Side-chain swaps in a nanobody against 5-formyltetrahydrofolate cyclo-ligase

The target is 5-formyltetrahydrofolate cyclo-ligase from Devosiaceae.

Target sequence: MSEQTVDEKEAIDARKAALRTEAHEKRGGLSSSFRKEAARAAAETFIAAVPVPFEQTISIYWAIRDELDCTPLLSHFMDDGHKVCLPVVMGRGLPLEMRLWSPTDPLVPNGFNTLAPPETAQKVIPDIVVTPLLGFDKEGTRLGYGGGYYDRSLASWPQKPLLVGYAFGVQEFDHLPRDTHDVPLDMVVTENGVRRFSAAE

Starting nanobody, numbered sequentially along the chain: ELQLVESGGGLVQAGGSLTVSCAASGDLSSFDIVGWSRQAPGKERELVAEIYSDGTLYYADTVKGRFTISRDNAKNTLYLQMNSLKPEDTAMYYCAAGLGASIYGGEHWGQGTQVTVSG

Computed backbone of the complex, before any changes:
Amino acid sequence: MSEQTVDEKEAIDARKAALRTEAHEKRGGLSSSFRKEAARAAAETFIAAVPVPFEQTISIYWAIRDELDCTPLLSHFMDDGHKVCLPVVMGRGLPLEMRLWSPTDPLVPNGFNTLAPPETAQKVIPDIVVTPLLGFDKEGTRLGYGGGYYDRSLASWPQKPLLVGYAFGVQEFDHLPRDTHDVPLDMVVTENGVRRFSAAE
Amino acid sequence: ELQLVESGGGLVQAGGSLTVSCAASGDLSSFDIVGWSRQAPGKERELVAEIYSDGTLYYADTVKGRFTISRDNAKNTLYLQMNSLKPEDTAMYYCAAGLGASIYGGEHWGQGTQVTVSG
């Protein structure tokens, strides 16, 4: 078995689309107070369970929509003096560029209607990536928005970072389809704790 | 900077129809997620409908079968056709566009247009 057929890929894409609808409804039903408390709890869980050596760099995202807010996690690593990088969009269909950042650094216009650390910021490959997602399953499959930015970025790097999903517990599915290019999670952190996954096949 | 300007809101009788629109100053097709949210007085903002980059659609359960989201990429405009309106649909309606990369400044919102359903 060397390649997906066109029919198999179309079926996976259609199922992902239907599951994104369901995922959105699950995540969208949470109250503001629950979301705020979950953000704190998930950060505490991550910090307790995931060692981040000072020589390593962690990539942390900026929440959009109803994503689990990872600002408490970002604040922790910045306050502790860890190296943190932020993802930067270079264009649709292109890998993200990861730039080191600290709160004293400006965030400047970057095109694509985004803000980013300036082009002069050090470009890095993270050792640990905290990624948002719409859903995950017990095998570490993740469901994203379909843009493919993290998958393309991971594929472009010479060494795979530790890939940590950051999500509400309600975003767990019984089973999610996996495309041949989808990179599985190494673990997921939720307000309820940590789930570690076996290596994907 | 991307600007999103909603229009078409107003007062409508229960059971009536209304279309709200959102004009974008930039290329709306460059975003992975475009959609509508609403906020009624004293309530949390809720997602109403979205179009994802793969063309799939989302509708909240409260509006399924009554509302239709669409976009016209040539005009850089997003639409929400609202039929069979109920007083519970009274809210400020906001247009939003975002990239699915979850980056700083990657999500944009309009100022909103008020829809009031009397009945």

Every structure and every effect on binding described here is a computed prediction, not a measurement.

Round 1 makes the swap Y58K in CDR2, where the tyrosine lies against H24 and E25 of a target helix. The predicted outcome is a far looser binder than the starting design, which remains the incumbent. The variant cannot be placed reliably on the target, so its contacts are unknown. A flexible lysine may be a poor substitute for a flat ring here.

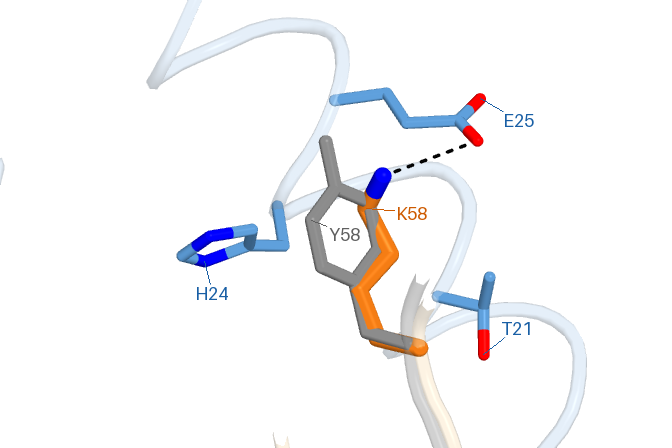
Y58K beside target T21, H24 and E25, with the old side chain gray, the new one orange and target residues blue. Each close-up shows one of several predicted models, with close polar atoms joined by dashes; the description keeps to bonds found in a majority of the models.

Round 2 pairs I33T with V34A in CDR1. I33 rests on target R65 and Y145 and makes a backbone hydrogen bond to R65, which V34 only grazes. The variant is predicted to bind worse and is dropped. T33 merely brushes the target, A34 has no stable contact, and the nanobody shifts, taking its L2 and F31 off target N113. Lost hydrophobic packing is a plausible cause, though neither swap is tested alone.

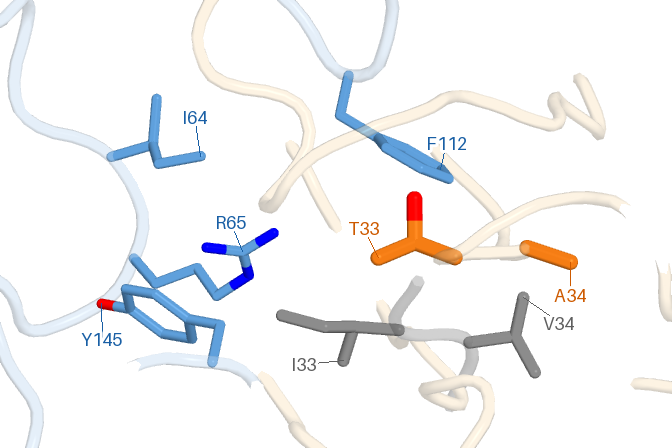
I33T and V34A with target I64, R65, F112 and Y145.

Round 3 tries G105S in CDR3, at a glycine that skims target N113, T114 and L115. Following this swap, the target is expected to be bound less well. Serine hydrogen-bonds to the backbone of target N113 and leans on L115, but the pose moves and binder L2 and F31 again lose N113. Making room for a side chain seems to cost more than it brings.

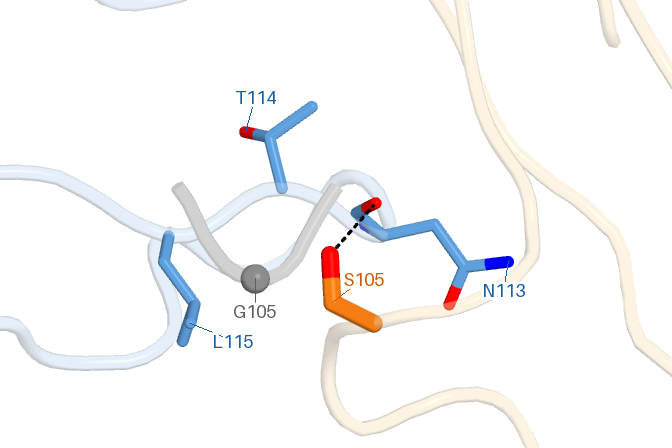
G105S with target N113, T114 and L115.

Round 4 combines Y59N in CDR2 with Y104P in CDR3. Y59 hardly reaches target E25, while Y104 sits against target W62, L107 and L115 and shares a backbone hydrogen bond with L115. The variant is modelled as the stronger binder and becomes the incumbent. P104 keeps those contacts, and N59 makes no lasting one. Proline may stiffen the loop in a useful shape, but the gain could come from either swap.

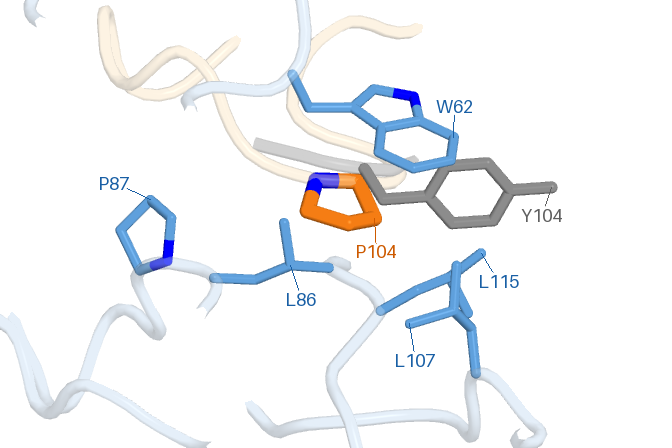
Y104P with target W62, L86, P87, L107 and L115.

Round 5 tests G105D, at the glycine lying lightly against target N113, T114 and L115. The computed outcome is a far looser binder than the incumbent. No dependable pose emerges. Together with the serine result, this suggests that the spot has little room for a side chain, and that burying a charge adds to the cost.

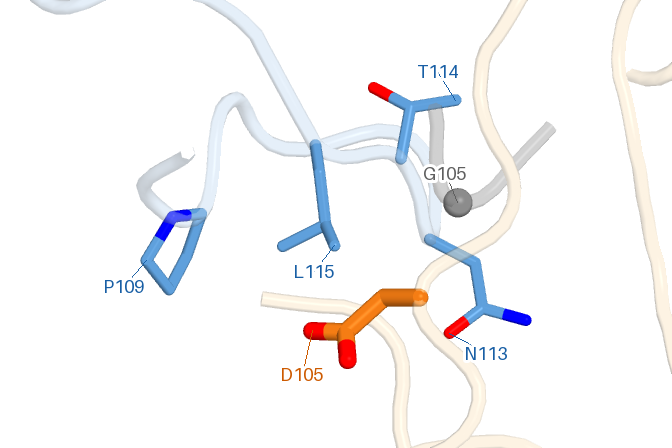
G105D with target P109, N113, T114 and L115.

Round 6 makes H108S in CDR3, where histidine lies against target N113 and hydrogen-bonds to its backbone. The variant is dropped, with worse predicted binding. Serine still hydrogen-bonds to N113 but loses the packing, so the surface of the ring probably matters.

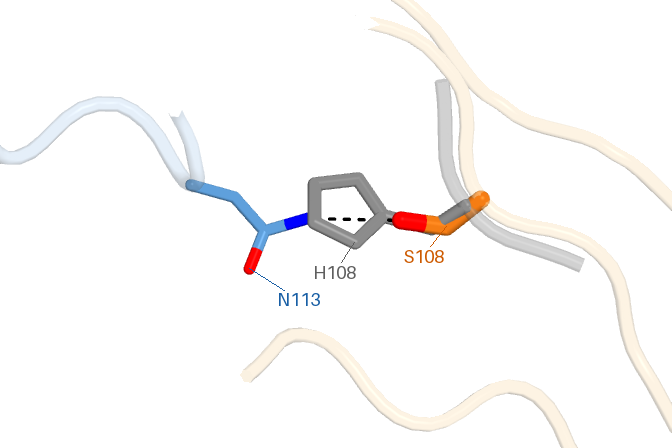
H108S with target N113.

Round 7 tries S102G in CDR3. The serine touches target Y61, hydrogen-bonds to E67 and pairs its backbone with that of W62. After the swap, the target is predicted to be bound better, and G102 is carried forward. It keeps only the backbone bond, but binder A101 gains packing and a backbone hydrogen bond with target Y150, and binder P104 reaches target L86. Glycine may let the neighbouring residues settle more closely.

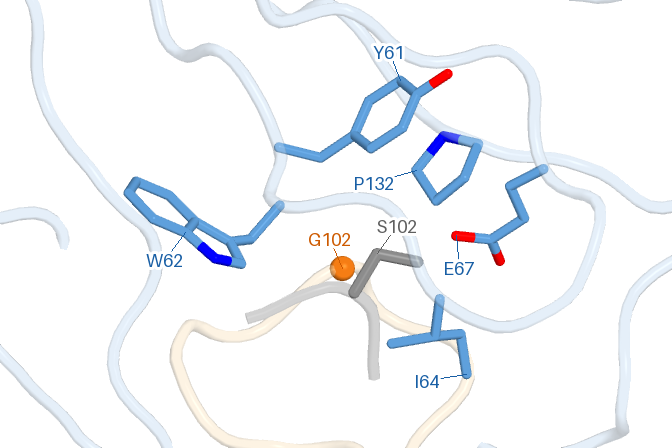
S102G with target Y61, W62, I64, E67 and P132.

Round 8 introduces G100P in CDR3, where glycine brushes target I64, E67, P132 and Y145. Beside the incumbent, this variant is the weaker predicted binder. Proline adds packing against target Y145, so the contacts do not explain the loss. Its ring may forbid a backbone shape that glycine allows.

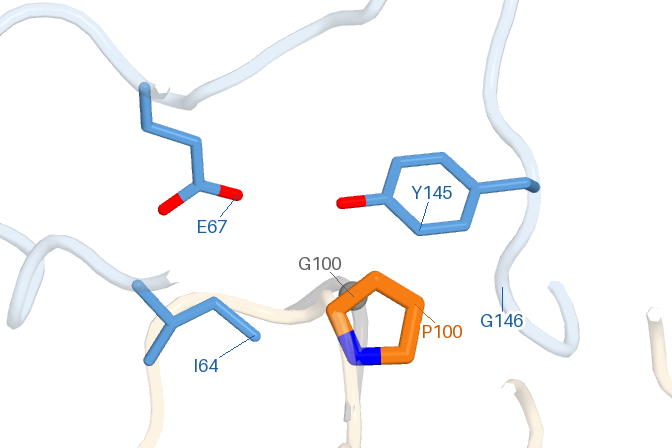
G100P with target I64, E67, Y145 and G146.

Round 9 puts G100Y at the same lightly touching glycine. The modelled result is a far looser binder than the incumbent. Tyrosine presses on target I64, R65 and Y145 and hydrogen-bonds to R65, while binder Y58 and A101 lose their packing on target H24 and Y150, respectively. Its bulk probably pries other parts of the interface apart.

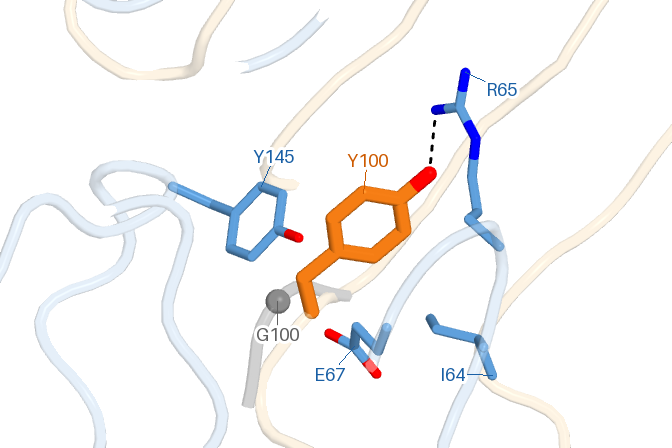
G100Y with target I64, R65, E67 and Y145.

Round 10 joins I103V and P104L in CDR3. I103 lies against target P87, V89 and T114, and P104 against target W62, L86 and L115. The variant brings no predicted gain or loss, so the incumbent stays. Valine keeps the isoleucine's partners and adds target V88, while leucine trades target L86 for L107 and preserves the backbone bond to L115. Similar hydrophobic contacts may account for the tie.

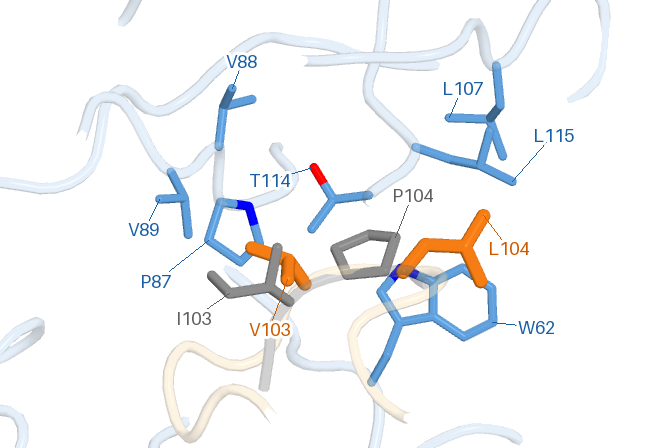
I103V and P104L with target W62, P87, V88, V89, L107, T114 and L115.

Round 11 makes I103A, shortening the side chain that meets target P87, V89 and T114. Following this swap, the target is expected to be bound better, and the variant becomes the incumbent. Alanine keeps only T114, and binder A101 loses its packing on target Y150. The contacts alone do not explain the gain, though isoleucine may have been crowded here.

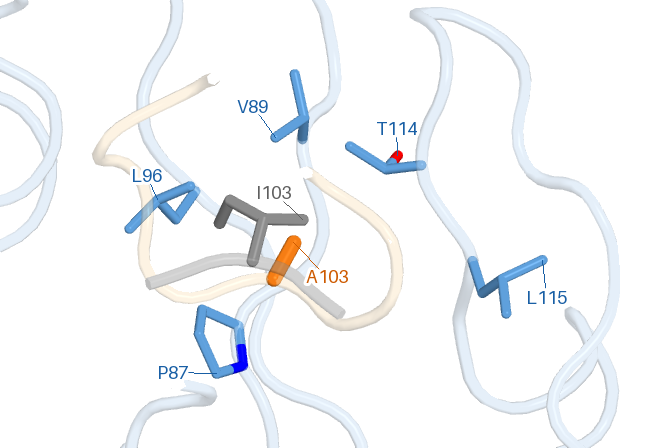
I103A with target P87, V89, L96, T114 and L115.

Round 12 tests G102W, at the glycine whose backbone bonds to target W62. The variant is computed to be a weaker binder than the incumbent. Tryptophan spreads over target Y61, W62, I64, E67, P132, Y145 and Y150, yet binder A101 loses its hydrogen bond to Y150 and binder P104 leaves target L86. Both contacts arrived with G102, which suggests that a side chain here unsettles its neighbours.

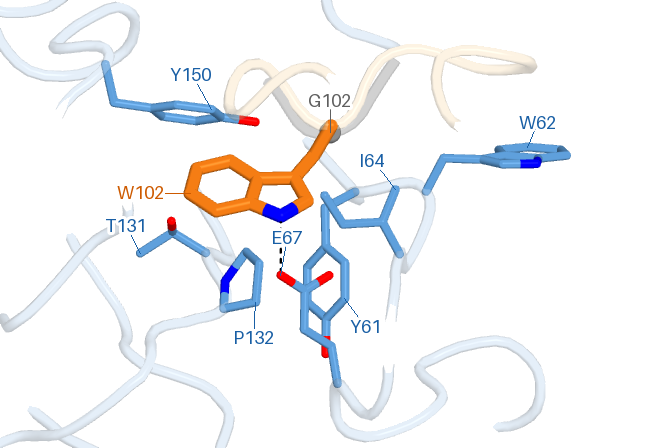
G102W with target Y61, W62, I64, E67, T131, P132 and Y150.

Round 13 combines L99F and G102S in CDR3. L99 has only glancing contacts, including target F112 and T114, and G102 has its backbone bond to target W62. This variant is predicted to bind worse and is set aside. Phenylalanine settles on target F112, N113 and T114, and serine regains target Y61 and E67. Given round 7, serine could explain the loss, leaving the effect of F99 unclear.

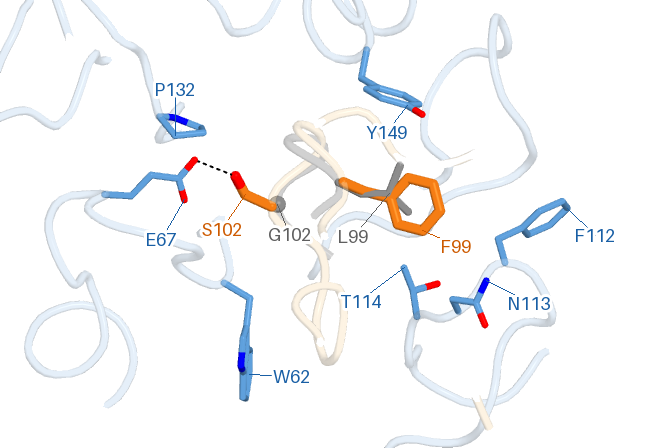
L99F and G102S with target W62, E67, F112, N113, T114, P132 and Y149.

Round 14 tries A103L, where alanine rests on target T114. The predicted outcome is a looser binder than the incumbent. Leucine also reaches target P87, V88 and V89, much as the earlier branched residues did. As with isoleucine, fitting a large side chain here may strain the loop.

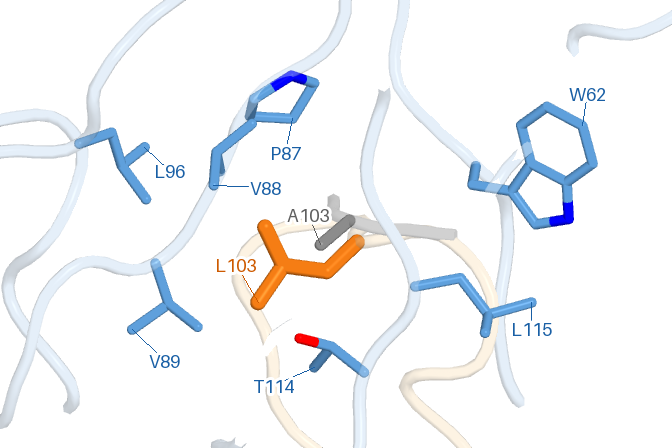
A103L with target W62, P87, V88, V89, L96, T114 and L115.

Round 15 makes E50S in CDR2, where glutamate forms a salt bridge with target R65. Afterwards the target is expected to be bound about as well as by the incumbent, which is retained. Serine hydrogen-bonds to R65, and binder E107 loses its own salt bridge to that arginine. New packing by binder L47, Y52 and Y58 may compensate, as may less repulsion between binder D61 and target E25.

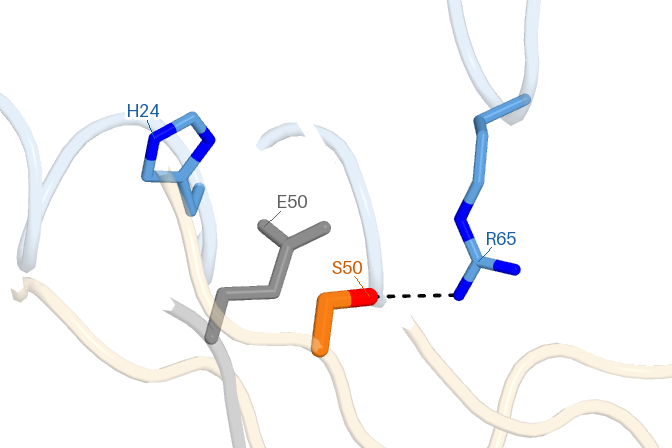
E50S with target H24 and R65.

Round 16 pairs S30A in CDR1 with P104Y. S30 makes a backbone hydrogen bond to target R92, and P104 sits among target W62, L86, L107 and L115. The variant is modelled as neither stronger nor weaker and is not kept. A30 only grazes R92, while tyrosine keeps the proline's contacts except L86. Position 104 seems tolerant, which cautions against crediting proline alone for round 4.

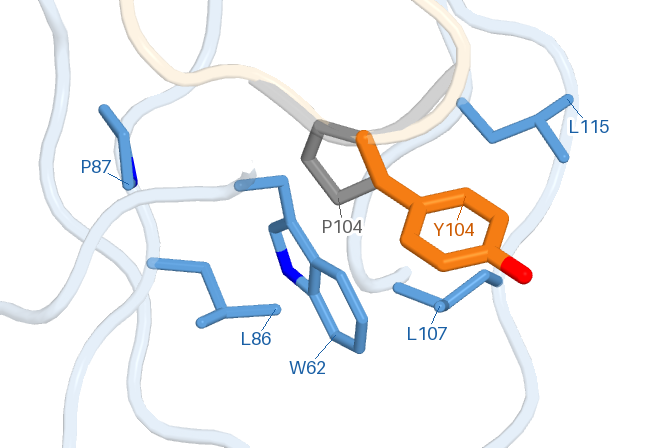
P104Y with target W62, L86, P87, L107 and L115.

Round 17 brings together F31T in CDR1 and A101E in CDR3. F31 leans on target N113, while A101 touches target Y149 and makes a backbone hydrogen bond to Y150. The computed outcome is a looser binder than the incumbent. Both new residues keep those contacts, though binder I33 comes off target R65. A partly buried charge or the missing aromatic ring could be responsible.

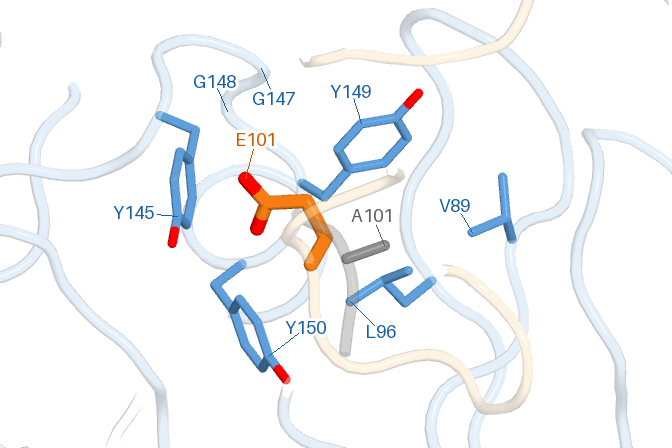
A101E with target V89, L96, Y145, G147, G148, Y149 and Y150.

Round 18 combines G102S and P104Y, at residues whose backbones bond to target W62 and L115, respectively. The variant is dropped, as it is predicted to bind worse. Both bonds survive, serine again meets target Y61 and E67, and tyrosine gives up target L86. Rounds 7 and 16 point to serine as the likelier cause.

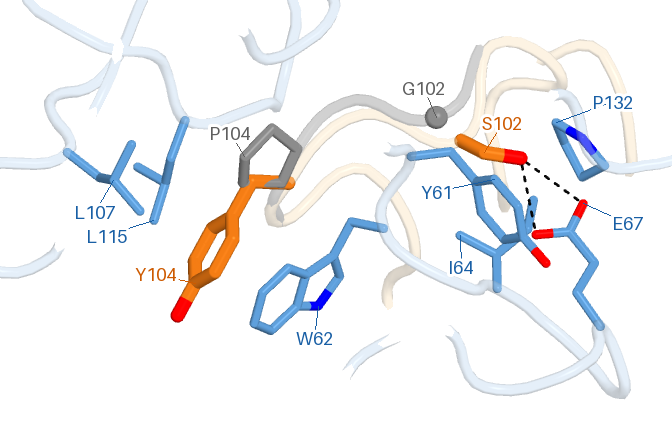
G102S and P104Y with target Y61, W62, I64, E67, L107, L115 and P132.

The best design overall is the incumbent from round 11, carrying Y59N, S102G, I103A and Y104P. It is predicted to bind far better than the start, with a confidently modelled interface.

Final nanobody: ELQLVESGGGLVQAGGSLTVSCAASGDLSSFDIVGWSRQAPGKERELVAEIYSDGTLYNADTVKGRFTISRDNAKNTLYLQMNSLKPEDTAMYYCAAGLGAGAPGGEHWGQGTQVTVSG

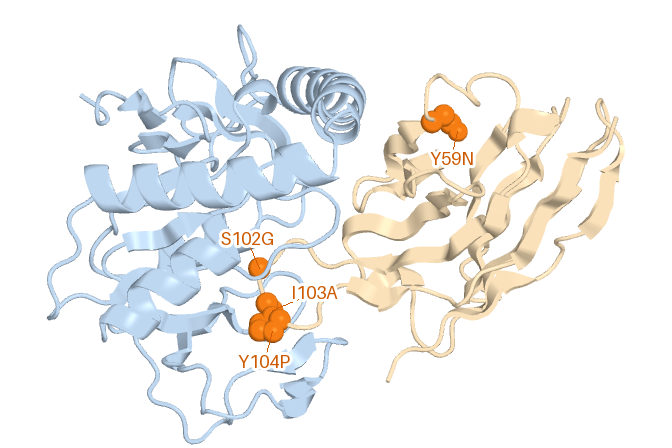
The whole final complex, with the target pale blue, the binder pale orange and the side chains that differ from the start as orange spheres.

Against this target, the predictions favor a compact CDR3 held by backbone hydrogen bonds, from binder positions 101, 102 and 104 to target Y150, W62 and L115, respectively. They prefer glycine at binder positions 100, 102 and 105, and alanine over isoleucine or leucine at 103. Position 104 appears to accept proline, leucine or tyrosine against the hydrophobic patch around target W62 and L115, although that evidence comes from paired swaps.

Around this core, the predictions favor keeping the rings of binder Y58, on the helix bearing target H24, and binder H108, on target N113. Paired swaps lend more tentative support to hydrophobic F31 and I33 and a small, neutral A101 in the binder. Acidic binder residues D32, D54 and E107 meet target R92, R20 and R65 but are never varied, while the salt bridge from binder E50 appears replaceable. The changes to avoid most are lysine at binder position 58, a bulky ring at 100 and a negative charge at 105. Within this CDR3, larger side chains repeatedly add contacts while weakening predicted binding.